# Mutational analysis of a nanobody designed against an Ara4FN transferase

The nanobody covers a face of undecaprenyl-phosphate Ara4FN transferase from Bacteroidota made up of β-strands, an adjoining helix and nearby loops. All structures and binding effects are computed predictions and may be mistaken.

Target sequence, possibly a single domain: MMQISVIIPLLNERESLNELHRWIAEVMRKNAFSYEIIFIDDGSTDGSWNEIKRIAAEDNQVKGIRFLKNYGKSQALNIGFKKSKR

Starting nanobody: QVQLVESGGGLVQAGGSLRLSCAVSGRTSSVQAVGWFRQAPGKEREFVAGILWNTGYPYVADSAKGRFTISRDNAKNSVYLQMDSLKPEDTALYYCAAKVGNDKYITFEEGGLDYWGQGTQVTVSS

The predicted pose of the binder on its target:
Amino acid sequence: MMQISVIIPLLNERESLNELHRWIAEVMRKNAFSYEIIFIDDGSTDGSWNEIKRIAAEDNQVKGIRFLKNYGKSQALNIGFKKSKR
Amino acid sequence: QVQLVESGGGLVQAGGSLRLSCAVSGRTSSVQAVGWFRQAPGKEREFVAGILWNTGYPYVADSAKGRFTISRDNAKNSVYLQMDSLKPEDTALYYCAAKVGNDKYITFEEGGLDYWGQGTQVTVSS
């Protein structure tokens, strides 16, 4: 049973995500909280969603949720997984 | 294993309000998120609002921000869409949909949700 859900909505925060994740996780572990971290991508275009997925793959306490603002063809995942070599 | 039933649609004058309900039944402990979508005649189905099941965290699409509110009643396993200041352009068939399981990634789009209701018609007259 989880006790705390840390919900972090973001837009275009690719470069700060890794540090933010480490800080939150450190605080939660130091205080012995049962927790999850939920990153909410509000339509980023800077690779934030890929970074969220990478963090979630490395930390079972992390989940990612993506809200799509536009279902147009230009938002197709034509470049998805270009970093997924690993 | 999850069923969704929408209700609360109808005919309303522009500027009026409606409250849509999505009753969720079956294995509700497996639900991760619920979203509302709508489809007007001749248009693609579009996301309206979504809510995380366990936390109650809401999100409303830009087209409805400030006018629509999504909420959840934990005791009744229901999700509500309060629609205020309705406009004729809000006329559509409104669907609720649910994502189930324990997925690490959820995208609120038609292909990202597992179960769908049958829809409830909202008609806004001028």

Numbering is sequential along each chain and follows no antibody scheme. Mutations are always in the binder.

At the start, the binder's CDR3 loop runs along the target strand from Gly64 to Arg66, pairing backbone to backbone and reaching the helix that bears Trp49, Lys53 and Ala56. CDR2 covers target Ile7, Ile38, Ile40 and Ile65, while framework Phe47 rests against target Phe67.

Variant 1. For Lys104Arg in CDR3, the predicted direction of binding is level. Arginine keeps the backbone pairing with target Gly64 and lies against Asn60, but lacks lysine's hydrogen bonds to Asn60 and the Ala56 backbone. The pose shifts, and binder Tyr105 loses its hydrogen bond to target Lys53. These losses apparently cost little, and the starting design remains the running best.

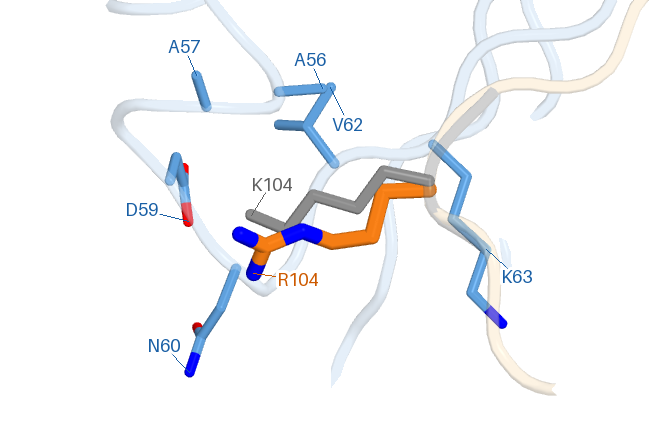
Lys104Arg near target Ala56, Asn60 and Lys63, with the old side chain gray, the new one orange and target residues blue. Here and below, any dashes link polar atoms that lie close in one sampled model; the description keeps to bonds found in a majority of the models.

Variant 2. Carrying Asp103Glu in CDR3, the binder is predicted to be no different from the running best. Both acids only graze target Lys63, so the longer side chain gains nothing evident. Aspartate stays.

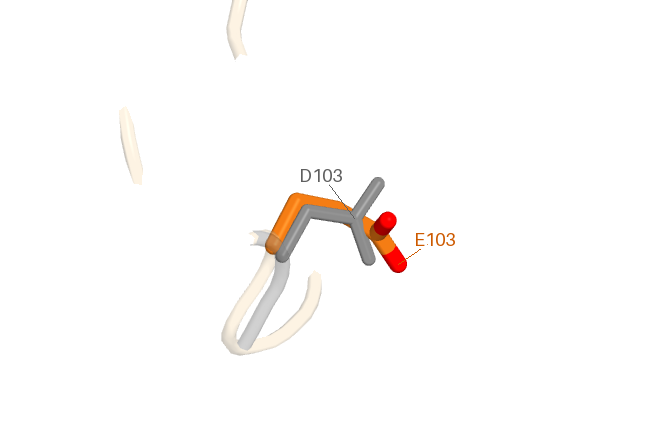
Asp103Glu, with no target residue near enough to draw.

Variant 3. When Tyr105Leu is introduced into CDR3, predicted binding improves greatly. Tyrosine lies against target Trp49, Lys53 and Ala56 and hydrogen-bonds to the Lys53 backbone. Leucine, in a shifted pose, keeps only the packing with Trp49 and Lys53. The contacts alone do not explain the gain, although a smaller aliphatic group may fit more comfortably against the helix. This variant becomes the running best.

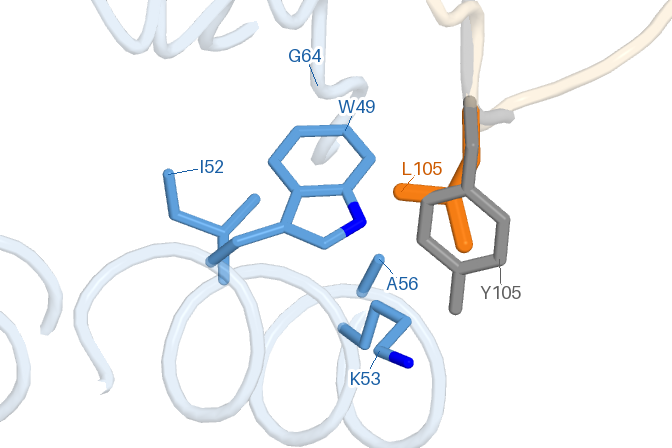
Tyr105Leu beside target Trp49, Lys53 and Ala56.

Variant 4. Trp53Leu in CDR2 leaves predicted binding about level. Neither residue makes lasting contact with the target, which probably explains the tolerance. Elsewhere, binder Lys104 trades packing on target Ala56 for Lys63. The mutation is not retained.

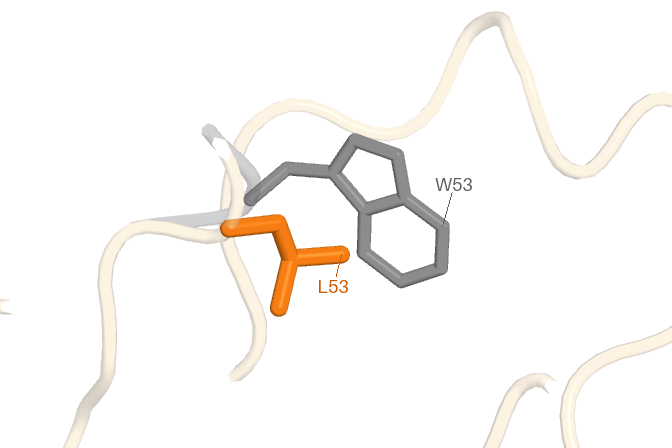
Trp53Leu, with no target residue within drawing range.

Variant 5. With Phe108Tyr in CDR3, the binder is expected to match the running best. Tyrosine keeps the packing on target Phe67 and the backbone bond to Arg66, adding a backbone bond to Leu68 but losing Ile65. The pose moves, with binder Leu105 reaching target Ala56 and binder Thr107 hydrogen-bonding to Arg66. Gains and losses may cancel, and phenylalanine stays.

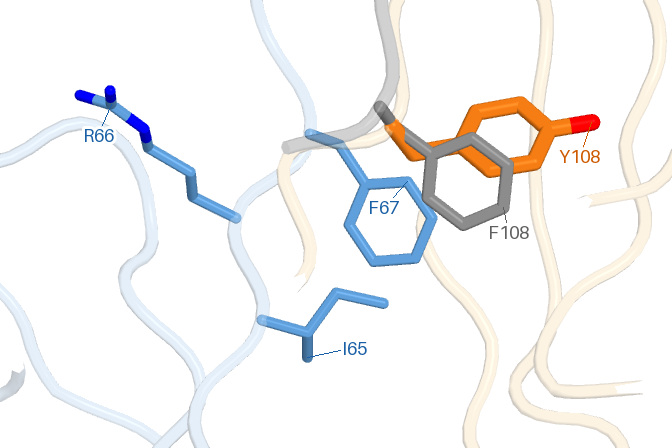
Phe108Tyr among target Ile65, Arg66 and Phe67.

Variant 6. When Thr107Pro enters CDR3, modelled binding declines. Threonine packs against target Arg66 and Leu68, whereas proline only brushes Trp49 and Arg66. Besides giving up this packing, proline restricts the backbone and may suit the paired strand poorly. The mutation is discarded.

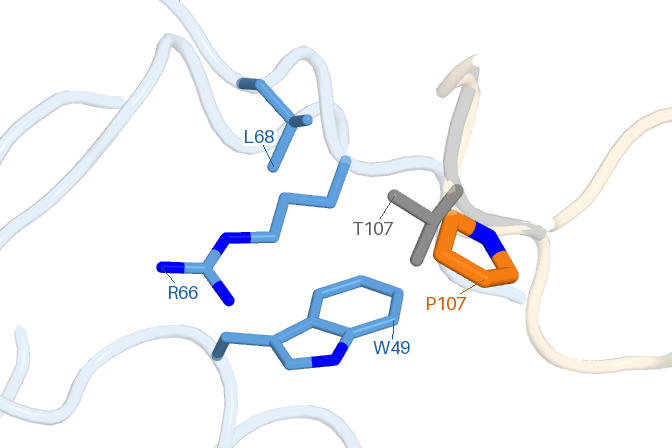
Thr107Pro near target Trp49, Arg66 and Leu68.

Variant 7. For Asn54Glu in CDR2, the computed trend in binding is flat. Neither side chain engages the target consistently, so the added charge appears to find no partner. Binder Lys104 picks up contact with target Lys63, but the running best is unchanged.

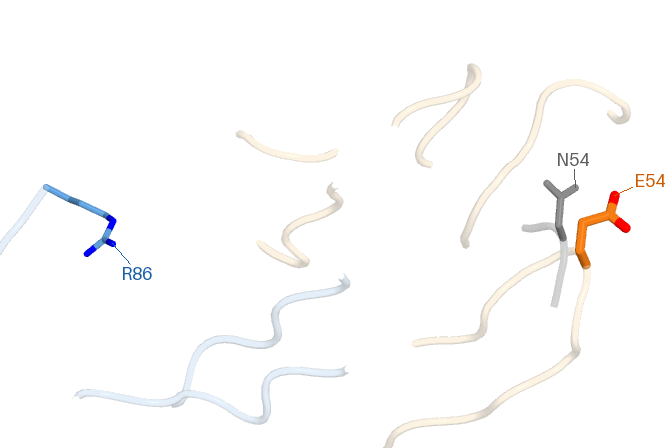
Asn54Glu with target Arg86.

Variant 8. Carrying Leu105Glu, the binder is predicted to be weaker than the running best. Glutamate still touches target Trp49, hydrogen-bonds to it and forms a salt bridge with Arg66, but leaves Lys53. The polar gains probably fail to repay the lost nonpolar packing and the cost of stripping water from a carboxylate. Leucine stays.

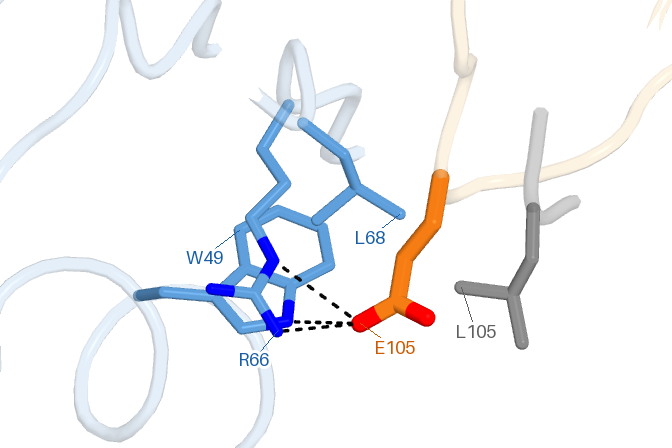
Leu105Glu near target Trp49, Arg66 and Leu68.

Variant 9. When Glu109Pro is introduced into CDR3, predicted binding holds steady. The residue moves from target Leu68 to Tyr71 as the pose shifts. Binder Glu44, Leu52 and Tyr57 gain packing on target Leu77, Phe67 and Pro9, respectively. However, binder Phe47 leaves target Phe67, and binder Tyr59 and Lys104 lose their hydrogen bonds to target Asp42 and Asn60. This looks like an even exchange, and it is not carried forward.

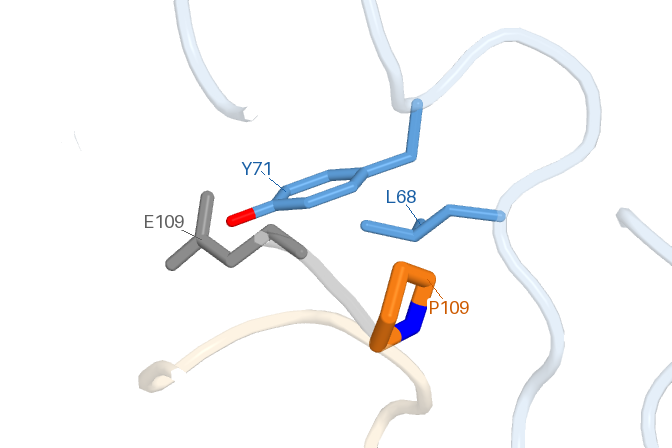
Glu109Pro beside target Leu68 and Tyr71.

Variant 10. Gly56Pro in CDR2 moves predicted binding upward. Neither residue has a persistent target contact, although the pose shifts and binder Lys104 exchanges target Ala56 for Lys63. That exchange also occurs in variant 4 without benefit, so the contacts leave the gain unexplained. Proline may stiffen the loop in a useful shape. This variant becomes the running best.

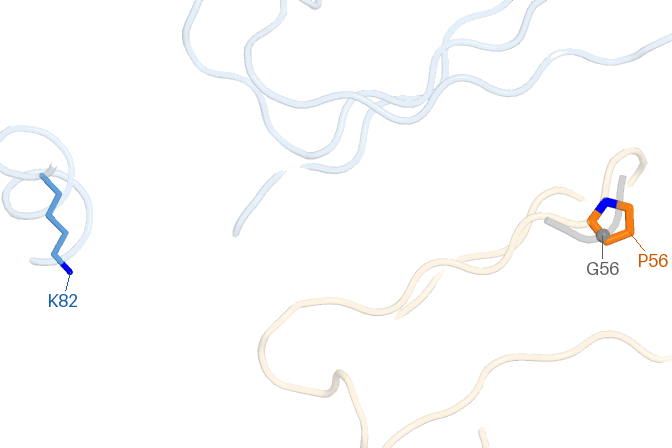
Gly56Pro with target Lys82.

Variant 11. Carrying Thr55Val and Pro56Gly in CDR2, the binder is expected to perform much like the running best. Threonine contacts target Ile7 and Ile38, valine only Ile7, and position 56 remains clear of the target. Valine might offset the removal of proline, or proline's benefit might be less robust than it seemed; the pair cannot distinguish these possibilities. Thr55 and Pro56 stay.

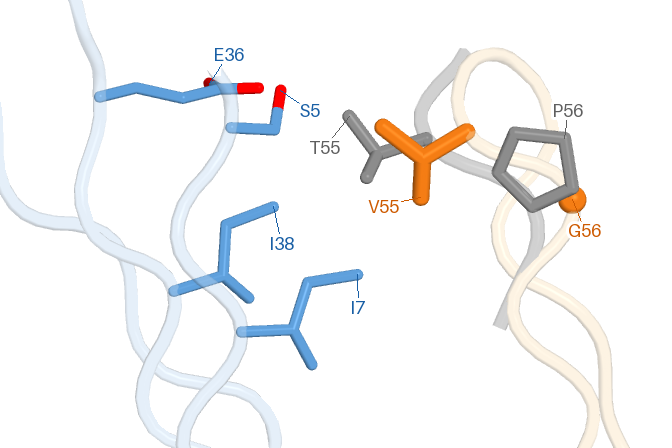
Thr55Val and Pro56Gly, with target Ile7, Glu36 and Ile38.

Variant 12. When Leu105Val is introduced, computed binding declines. Valine still meets target Trp49 and Lys53, but the pose shifts and binder Thr107 loses target Leu68. The shorter side chain probably fills the space beside the helix less well. Leucine is kept.

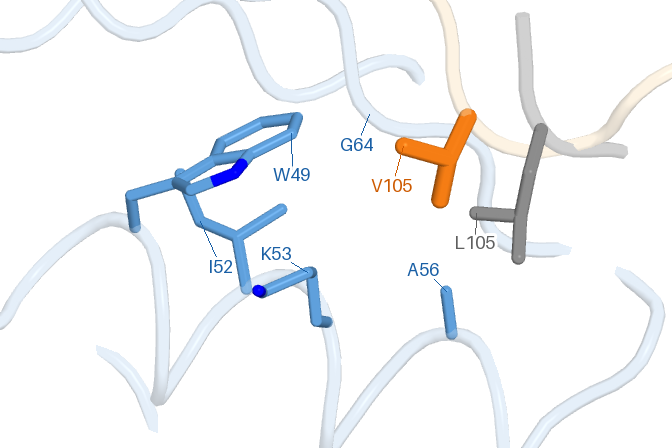
Leu105Val beside target Trp49, Ile52 and Lys53.

Variant 13. For Tyr59Trp in CDR2, the predicted direction of binding is downward. Tyrosine hydrogen-bonds to target Asp42 and packs against Asp42 and Phe67. Tryptophan keeps Phe67 and reaches Pro9 and Ile40 in a shifted pose, but abandons Asp42. Since variant 9 loses that hydrogen bond without a net penalty, the larger ring's fit may also matter. Tyrosine stays.

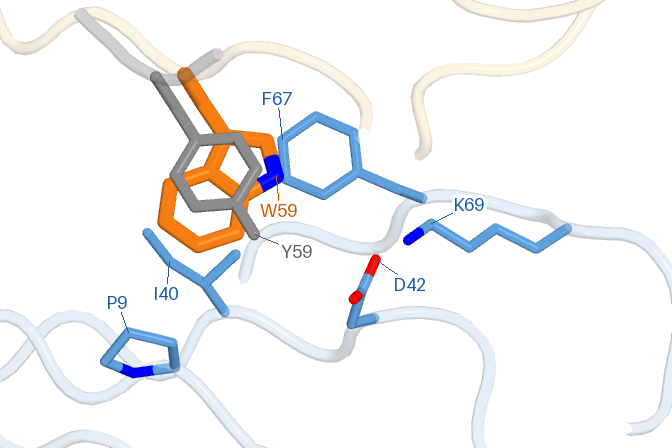
Tyr59Trp among target Pro9, Ile40, Asp42 and Phe67.

Variant 14. With Lys104Arg and Ile106Trp in CDR3, the binder is predicted to be stronger than the running best. Arginine replaces lysine's hydrogen bond to target Asn60 with packing, and its guanidinium group can serve several acceptors, here the backbones of Ala56, Asp59 and Val62. Tryptophan preserves isoleucine's backbone pairing with target Gly64 and Arg66 and presents a larger surface to Ile65. Binder Leu105 also gains target Ala56. Arginine alone is neutral in variant 1, but in a different background, so neither mutation can be credited separately. Both enter the running best.

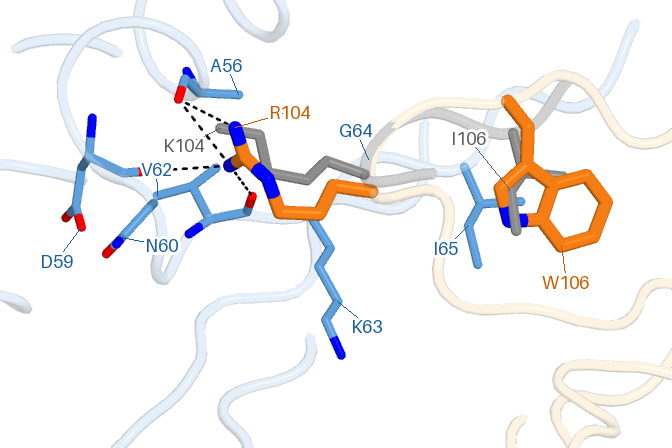
Lys104Arg and Ile106Trp along target Ala56, Asp59, Val62, Gly64 and Ile65.

Variant 15. When Leu105Ile is introduced, modelled binding holds steady. Despite a pose shift, isoleucine contacts the same target residues as leucine: Trp49, Lys53, Ala56 and Gly64. Because isoleucine shares valine's branching and leucine's volume, the penalty in variant 12 more likely reflects size. Leucine is retained.

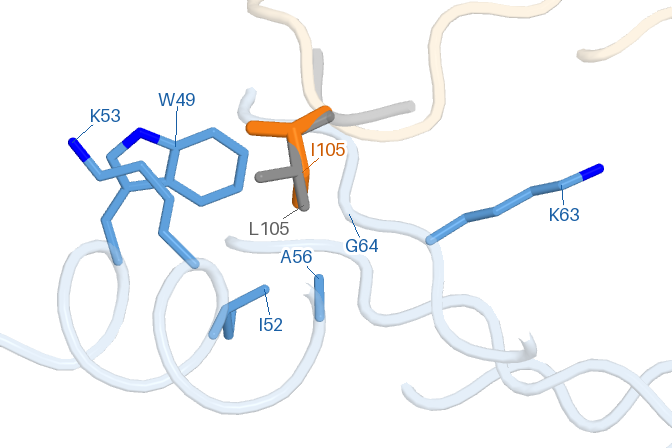
Leu105Ile against target Trp49, Lys53, Ala56 and Gly64.

Variant 16. Trp106Glu sends predicted binding sharply downward. The backbone bonds to target Gly64 and Arg66 survive, but packing on Ile65 disappears. The pose shifts, with binder Thr107 losing its packing on target Arg66 and binder Arg104 gaining some on Ala56. Backbone pairing seems insufficient when a charge replaces the nonpolar cover over Ile65. The mutation is discarded.

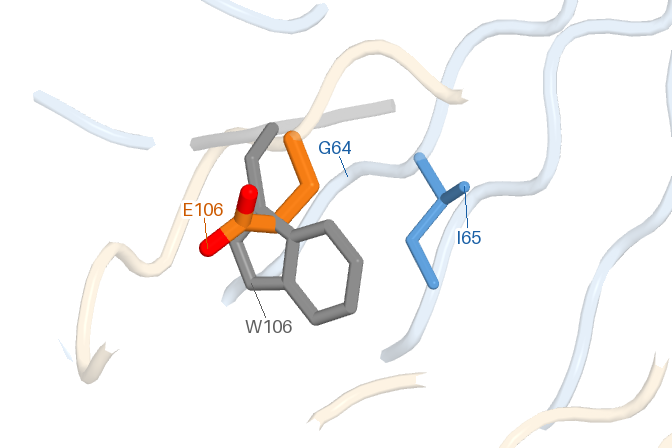
Trp106Glu beside target Gly64 and Ile65.

The best design overall is variant 14, which carries Gly56Pro, Lys104Arg, Tyr105Leu and Ile106Trp. It is predicted to bind far better than the starting design, and its interface, which also includes a salt bridge from framework Asp62 to target Lys69, is modelled with confidence.

Final sequence: QVQLVESGGGLVQAGGSLRLSCAVSGRTSSVQAVGWFRQAPGKEREFVAGILWNTPYPYVADSAKGRFTISRDNAKNSVYLQMDSLKPEDTALYYCAAKVGNDRLWTFEEGGLDYWGQGTQVTVSS

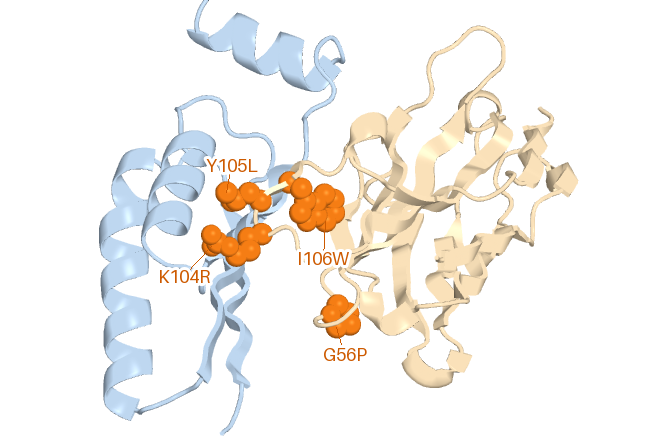
The final complex, with the target pale blue, the binder pale orange and the side chains that differ from the start as orange spheres.

For this target, the predictions favor a CDR3 that pairs with the backbone of target Gly64 and Arg66 and covers the neighboring nonpolar surface. Binder position 105 prefers leucine or isoleucine against the helix. Position 106 calls for a hydrophobic residue over target Ile65, with tryptophan favored in combination with Arg104. Binder Thr107 suits target Arg66 and Leu68, and either phenylalanine or tyrosine at 108 suits Phe67. In CDR2, the predictions favor Tyr59 facing target Asp42 and, more tentatively, proline at 56, while the mutations tested at 53 and 54, like that at 103 in CDR3, make little difference. They argue against glutamate at 105 or 106, tyrosine or valine at 105, proline at 107 and tryptophan at 59.